# Nanobody substitutions against a DUF2513 domain

The target is a DUF2513 domain-containing protein from the Rhizobium/Agrobacterium group.

Target sequence: MKTQDSPENWREIGSQVMRDLLLQIEKFDQGYGGDIEIETGDHEPQVVAEHLRLLLEARLIEGDAVPDDEYAFDHILPTRLTWSGHDFLETVRDPEIWKKTKEGALSARGFTLDLMQDLAKGFIKKQIEERTGIAL

Starting nanobody, numbered sequentially along the chain: QVQLVESGGGLVQAGGSLRLSCAASGYTGPPLFVGWYRQAPGKERELVAGIIFVINETYYADSVKGRFTISRDNAKNTVYLQMNSLKPEDTAVYYCAALLSFSSEGWYWGQGTQVTVSS

All structures and binding effects described here are predicted by computation, not measured.

## Round 1: Phe33Val and Phe102Ile

The binder's Phe33 (CDR1) rests against target Ile128 and Thr132. Its Phe102 (CDR3) lies among target Asp94, Ile97, Ile124, Gln127, Ile128 and Arg131, with backbone hydrogen bonds to Asp94 and Arg131. The pair is worth a look, because it impairs predicted binding. No reliable pose emerges; losing both rings may leave the target's helical surface poorly covered.

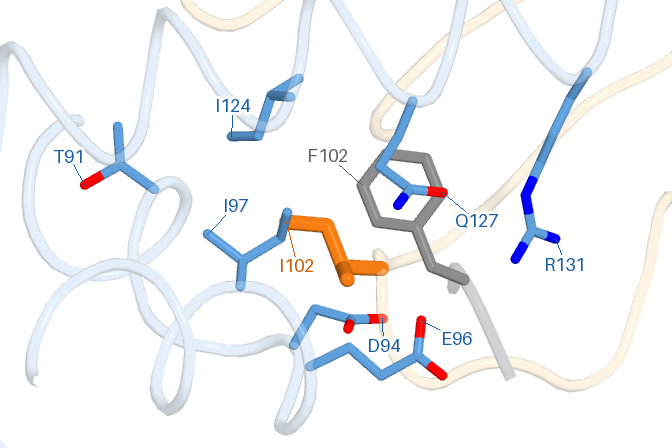
Phe102Ile overlaid on the earlier pose near target Asp94, Ile97 and Arg131, with the old side chain gray, the new orange and target residues blue. In every panel, a dashed line is a polar contact in that particular model; the text follows the consensus of the predictions, so the two can differ.

## Round 2: Phe33Ser, Tyr59His and Phe102Ile

The same rings change, along with CDR2's Tyr59, which contacts target Ile134. The predicted interaction suffers greatly. The pose is again uncertain, and polar replacements plausibly suit the target's isoleucines badly.

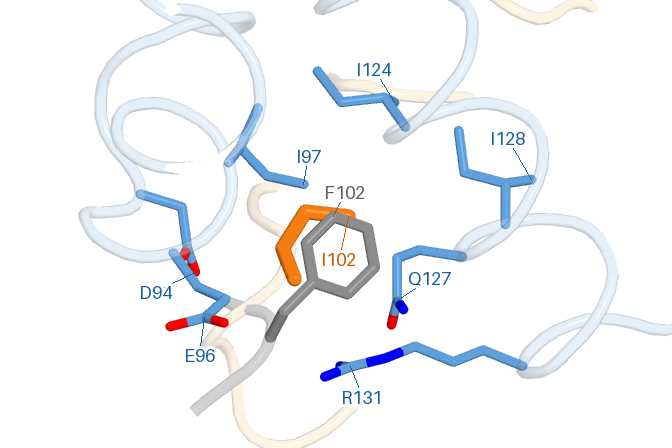
Phe102Ile beside target Ile97, Ile124 and Ile128.

## Round 3: Ile55Tyr and Ser101His

Ile55 (CDR2) lies along target Lys121 and Lys125, while Ser101 (CDR3) grazes target Asp94 and Arg131. These substitutions disfavor predicted binding. Either larger side chain could crowd the interface, but there is no dependable pose to check.

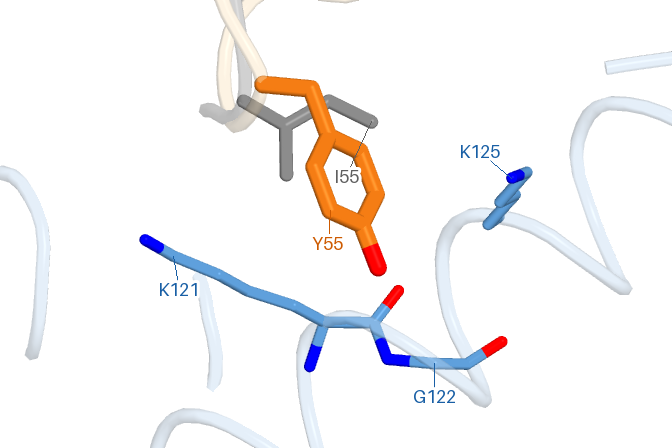
Ile55Tyr beside target Lys121 and Lys125.

## Round 4: Glu57Gln and Trp107Phe

Glu57 (CDR2) forms a salt bridge with target Lys125, and Trp107 (CDR3) contacts target Thr132. This pair deserves attention, because it improves predicted binding, and it becomes the working design. Gln57 only brushes target Lys125 and Leu136, while Phe107 lies against target Arg131. The salt bridge seems dispensable, and the smaller ring may fit the arginine better, though neither change is tested alone.

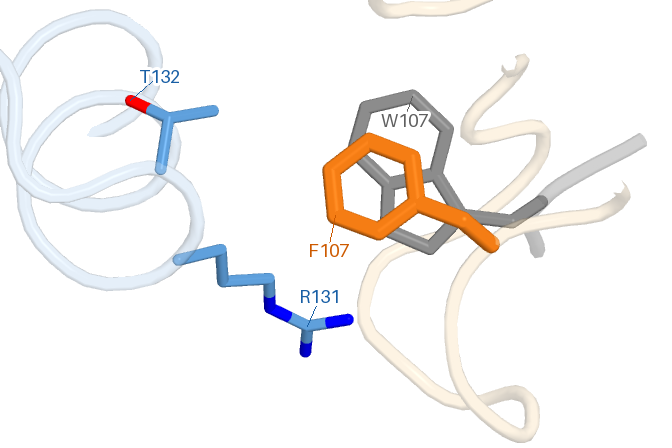
Trp107Phe beside target Arg131 and Thr132.

## Round 5: Ile55Ala and Leu99Arg

Ile55 now contacts target Lys121, and Leu99 (CDR3) contacts target Arg131. The modelled interaction suffers badly. No trustworthy pose results. Alanine may surrender useful nonpolar contact, and Arg99 could repel the target's arginine.

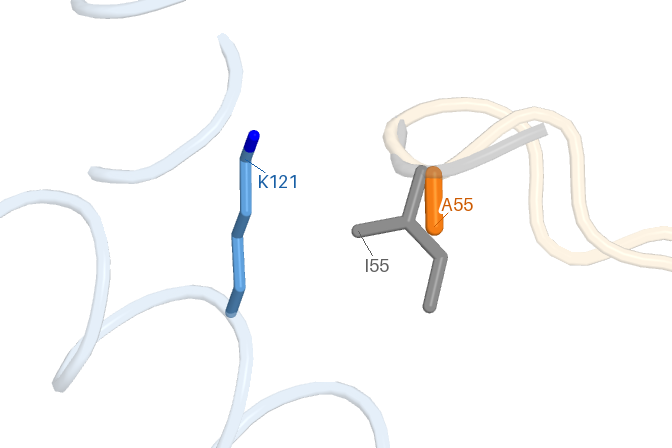
Ile55Ala overlaid on the earlier pose beside target Lys121.

## Round 6: Val54Ala and Phe102Ala

Val54 (CDR2) sits against target Glu90, Thr91 and Ile124, while Phe102 keeps its original neighbors. Trimming both favors predicted binding, and the working design takes both alanines.

Ala54 touches its neighbors only lightly. Ala102 retains the backbone hydrogen bonds and nestles against target Glu96, Ile97 and Gln127. The binder's Leu32 now reaches target Ile124 and Ile128, and its Ser104 gains a backbone hydrogen bond to target Arg131. Removing bulk may let the surrounding loops settle closer.

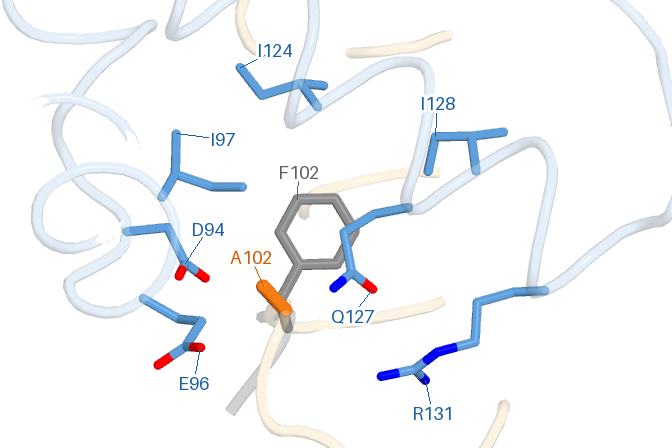
Phe102Ala among target Asp94, Glu96, Ile97, Gln127 and Arg131.

## Round 7: Phe53Trp and Ala102Ile

Phe53 (CDR2) has no persistent target contact, whereas Ala102 bonds through its backbone to target Asp94 and Arg131. The combination is of interest, because it impairs predicted binding. Trp53 stays clear of the target and Ile102 keeps alanine's partners, so the contacts do not explain the loss.

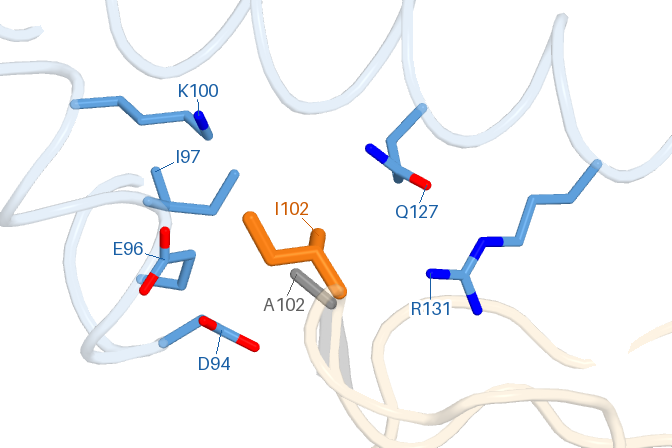
Ala102Ile near target Glu96, Ile97 and Gln127.

## Round 8: Ala54Leu and Phe107Leu

Ala54 skims target Glu90, Thr91 and Ile124, and Phe107 leans on target Arg131. The computed interaction suffers severely. The binder cannot be placed reliably. Leucine may be too large at 54 or a poor replacement for the ring at 107.

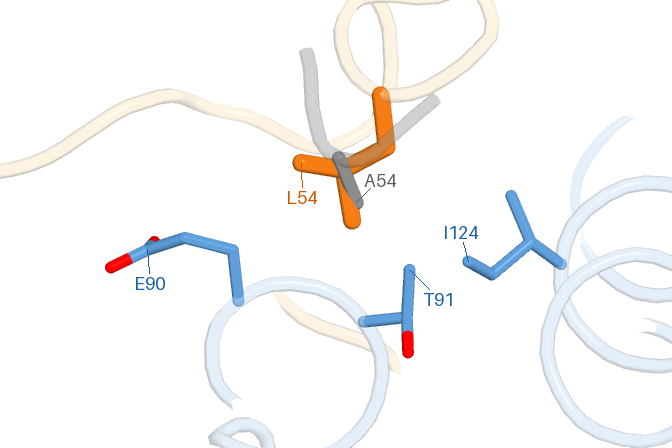
Ala54Leu beside target Glu90, Thr91 and Ile124.

## Round 9: Leu99Trp and Ala102Gly

Leu99 and Ala102 both engage target Arg131, the latter through its backbone. These CDR3 substitutions strongly disfavor predicted binding. Trp99 spreads across target Gln127, Ile128 and Arg131, but Gly102 keeps only the bond to target Asp94. The binder's Ser104 also loses its bond to target Arg131. Despite new contacts elsewhere, the bulky ring or the flexible glycine probably unseats the loop.

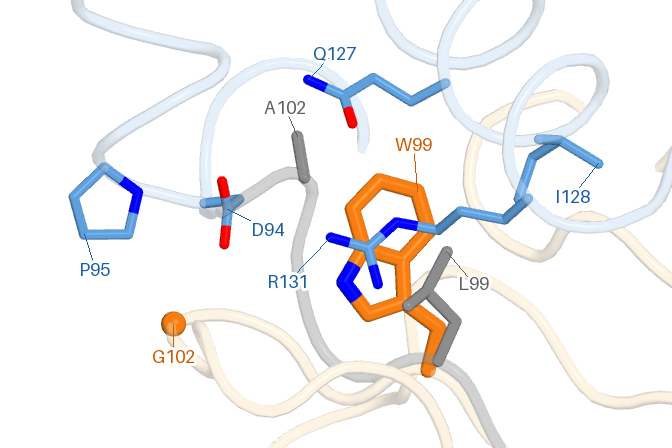
Ala102Gly and Leu99Trp near target Asp94, Gln127 and Arg131, with the old binder overlaid on the new pose.

## Round 10: Ile52Val, Tyr59Ile and Ala102Lys

In CDR2, Ile52 meets target Ile128 and Leu136, and Tyr59 covers target Ile134 and Leu136. Ala102 sits by target Ile97. The trio merits a look, because it sharply impairs predicted binding. Val52 keeps its partners, Ile59 retains only target Leu136, and Lys102 has no lasting target contact. Losing the backbone bonds at 102 is a likely cost.

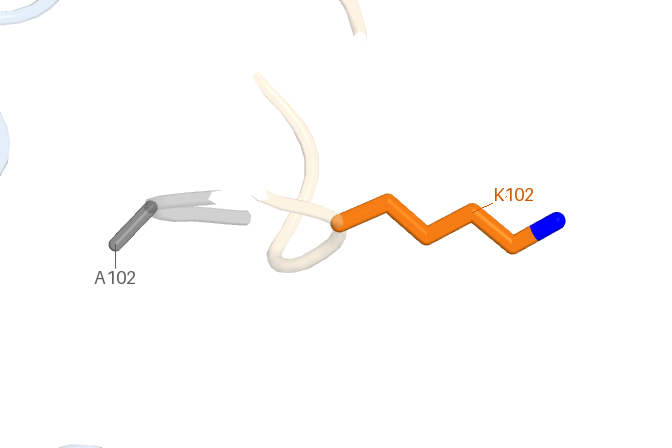
Ala102Lys, with the old binder overlaid on the new pose and no target residue close enough to draw.

## Round 11: Leu32Tyr and Ala102Arg

Leu32 (CDR1) contacts target Ile124 and Ile128, and Ala102 adjoins target Glu96, Ile97 and Gln127. The predicted interaction suffers heavily. No credible pose is found; these large side chains may compete for limited space.

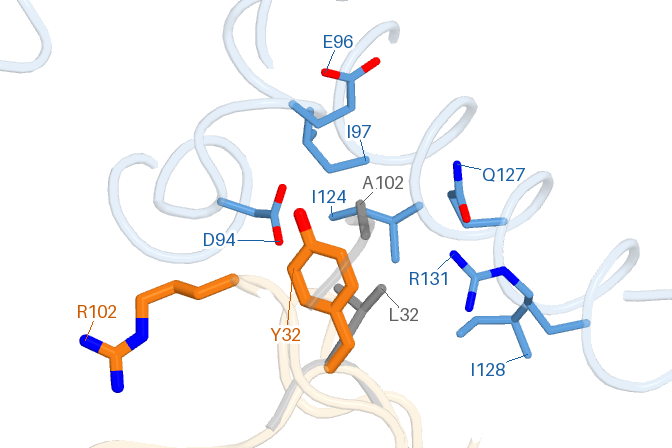
Ala102Arg and Leu32Tyr overlaid on the earlier pose near target Ile97, Ile124 and Ile128.

## Round 12: Ala54Leu, Ser101Gly and Ala102Arg

Ala54 lightly meets target Glu90, Thr91 and Ile124. Ser101 skims target Asp94 and Arg131, to which Ala102 is hydrogen bonded. The changes markedly disfavor modelled binding. The pose is unresolved, and since Leu54 and Arg102 have each appeared in a poor variant, either could be responsible.

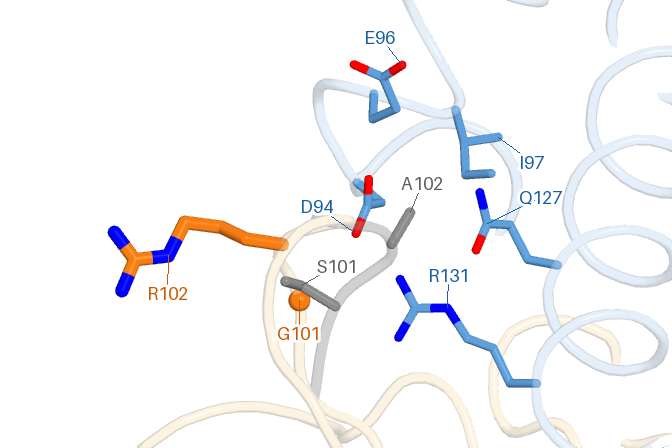
Ala102Arg and Ser101Gly overlaid on the earlier pose near target Asp94, Glu96 and Arg131.

## Round 13: Gln57Thr and Phe107Ala

Gln57 now hydrogen bonds to target Lys125, and Phe107 contacts target Arg131. The pair is worth examining, because it hardly moves predicted binding; the working design stays as it is. Neither new side chain holds a target contact. However, the binder's Ser101 and Gly106 gain backbone bonds to target Arg131, while Ala102 trades that partner for target Gln127. These rearranged bonds may compensate.

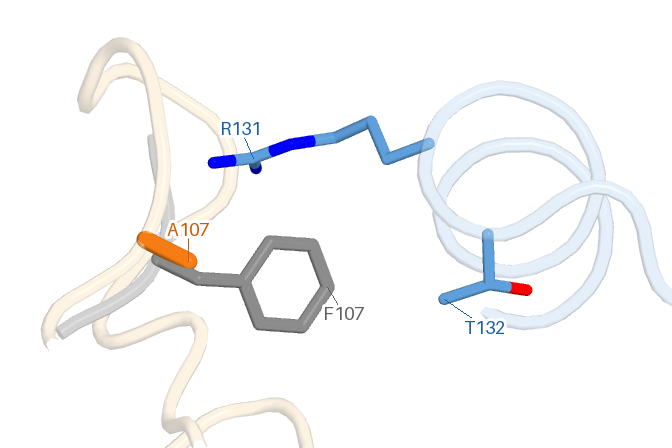
Phe107Ala beside target Arg131 and Thr132.

## Round 14: Leu32Asn, Tyr59Leu and Ser103Arg

Leu32 contacts target Ile124 and Ile128, Tyr59 covers target Ile134 and Leu136, and Ser103 (CDR3) grazes target Arg131. The computed interaction suffers greatly. Asn32 hydrogen bonds to target Asp94 and Gln127, Leu59 keeps only target Leu136, and Arg103 brushes target Glu96. The binder's Ala102 loses target Ile97 and Gln127. The new polar bonds apparently fail to repay the lost packing.

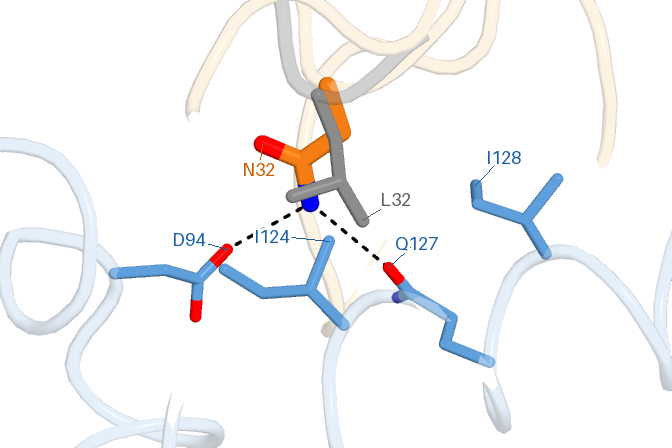
Leu32Asn among target Asp94, Ile124, Gln127 and Ile128.

## Round 15: Pro30Ser, Ile52Val and Phe53Trp

Pro30 (CDR1) grazes target Glu90, Ile52 contacts target Ile128 and Leu136, and Phe53 has no steady partner. Together the substitutions favor predicted binding, and all enter the working design.

Ser30 hydrogen bonds to target Glu90, Val52 keeps isoleucine's partners, and Trp53 remains out of contact. The binder's Leu32 shifts from the target's isoleucines to its Asp94, and Phe107 gains target Thr132. A hydroxyl facing a carboxylate is a plausible source of the gain, though unproven. The result also suggests that Trp53 and Val52 were not the main trouble in rounds 7 and 10.

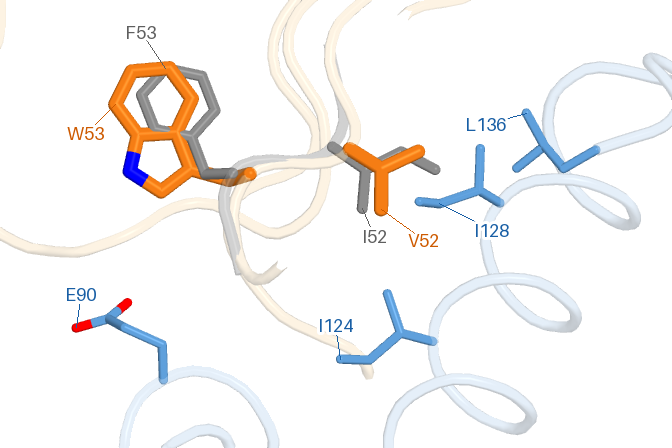
Ile52Val and Phe53Trp with target Glu90, Ile124, Ile128 and Leu136.

## Round 16: Ala54Ile and Ala102Arg

Ala54 rests on target Glu90, and Ala102 keeps its backbone bonds to target Asp94 and Arg131. This pair is instructive, because it severely impairs predicted binding. No dependable pose emerges, consistent with crowding at either site.

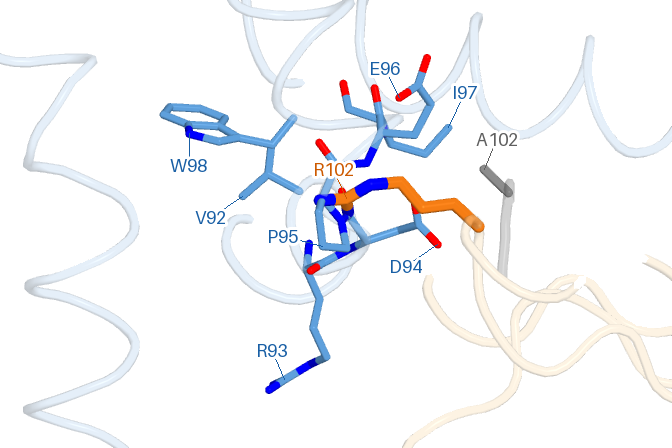
Ala102Arg overlaid on the earlier pose near target Asp94, Glu96 and Ile97.

## Round 17: Ser30Tyr, Tyr59Asp and Glu105Val

Ser30 bonds to target Glu90, Tyr59 contacts target Ile134, and Glu105 (CDR3) skims target Arg131. The predicted interaction suffers. Tyr30 lies against target Glu90 and Arg93 without the hydrogen bond, and the binder's Gln57 loses its bond to target Lys125. Asp59 and Val105 keep their neighbors. The lost bonds, or a charge beside the target's isoleucine, may account for the decline.

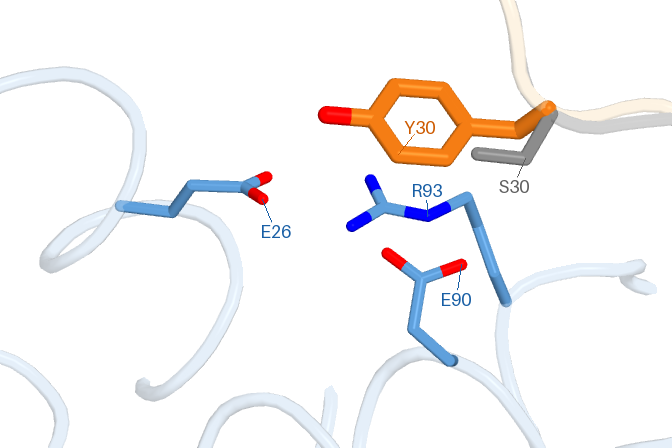
Ser30Tyr near target Glu26, Glu90 and Arg93.

## Round 18: Ser30Pro and Ala102Arg

Ser30 bonds to target Glu90, and Ala102 fits against target Glu96, Ile97 and Gln127. These substitutions strongly disfavor predicted binding. The pose is again unreliable. Because earlier working designs tolerated Pro30, Arg102 is the likelier cause, perhaps through its charge near target Arg131.

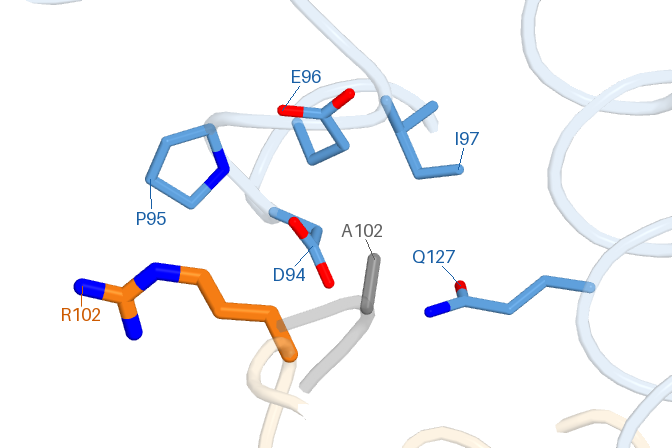
Ala102Arg near target Asp94, Glu96, Ile97 and Gln127.

## The final design

The best design comes from round 15 and carries Pro30Ser, Ile52Val, Phe53Trp, Val54Ala, Glu57Gln, Phe102Ala and Trp107Phe. It is predicted to bind far better than the start, with a confidently modelled interface.

Final sequence: QVQLVESGGGLVQAGGSLRLSCAASGYTGSPLFVGWYRQAPGKERELVAGIVWAINQTYYADSVKGRFTISRDNAKNTVYLQMNSLKPEDTAVYYCAALLSASSEGFYWGQGTQVTVSS

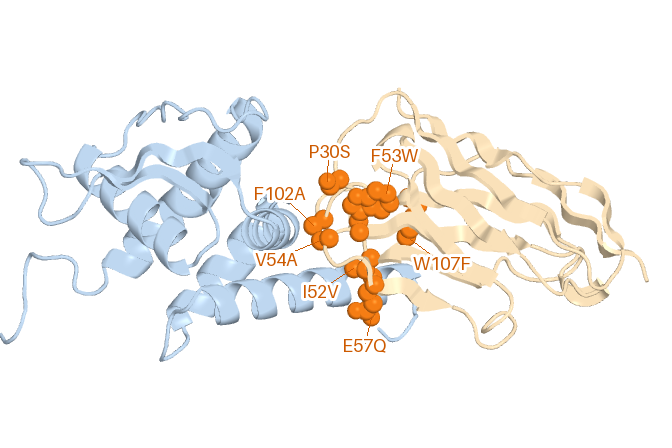
The final complex, with the target pale blue, the binder pale orange and side chains differing from the start as orange spheres.

## What this target wants

The predictions favor a CDR3 whose backbone hydrogen bonds to target Asp94 and Arg131, through binder positions 102 and 104. Alanine suits 102, next to target Ile97. Every variant with isoleucine, glycine, lysine or arginine there fares worse, although each also carries other changes.

They also favor nonpolar cover for target Ile128, Thr132, Ile134 and Leu136, supplied by the binder's Phe33, framework Leu47, Val52 and Tyr59. Binder Leu99 and Phe107 flank target Arg131, though the ring appears replaceable when backbone bonds compensate. Leucine is worth keeping at binder position 32, as is isoleucine at 55, against target Lys121.

Near target Glu90, the predictions prefer small binder residues: a hydrogen-bonding serine at 30 and alanine at 54. Neutral Gln57 is enough for target Lys125. The changes to avoid are extra bulk at 54, positive charge in CDR3 and polar replacements facing the target's hydrophobic patch.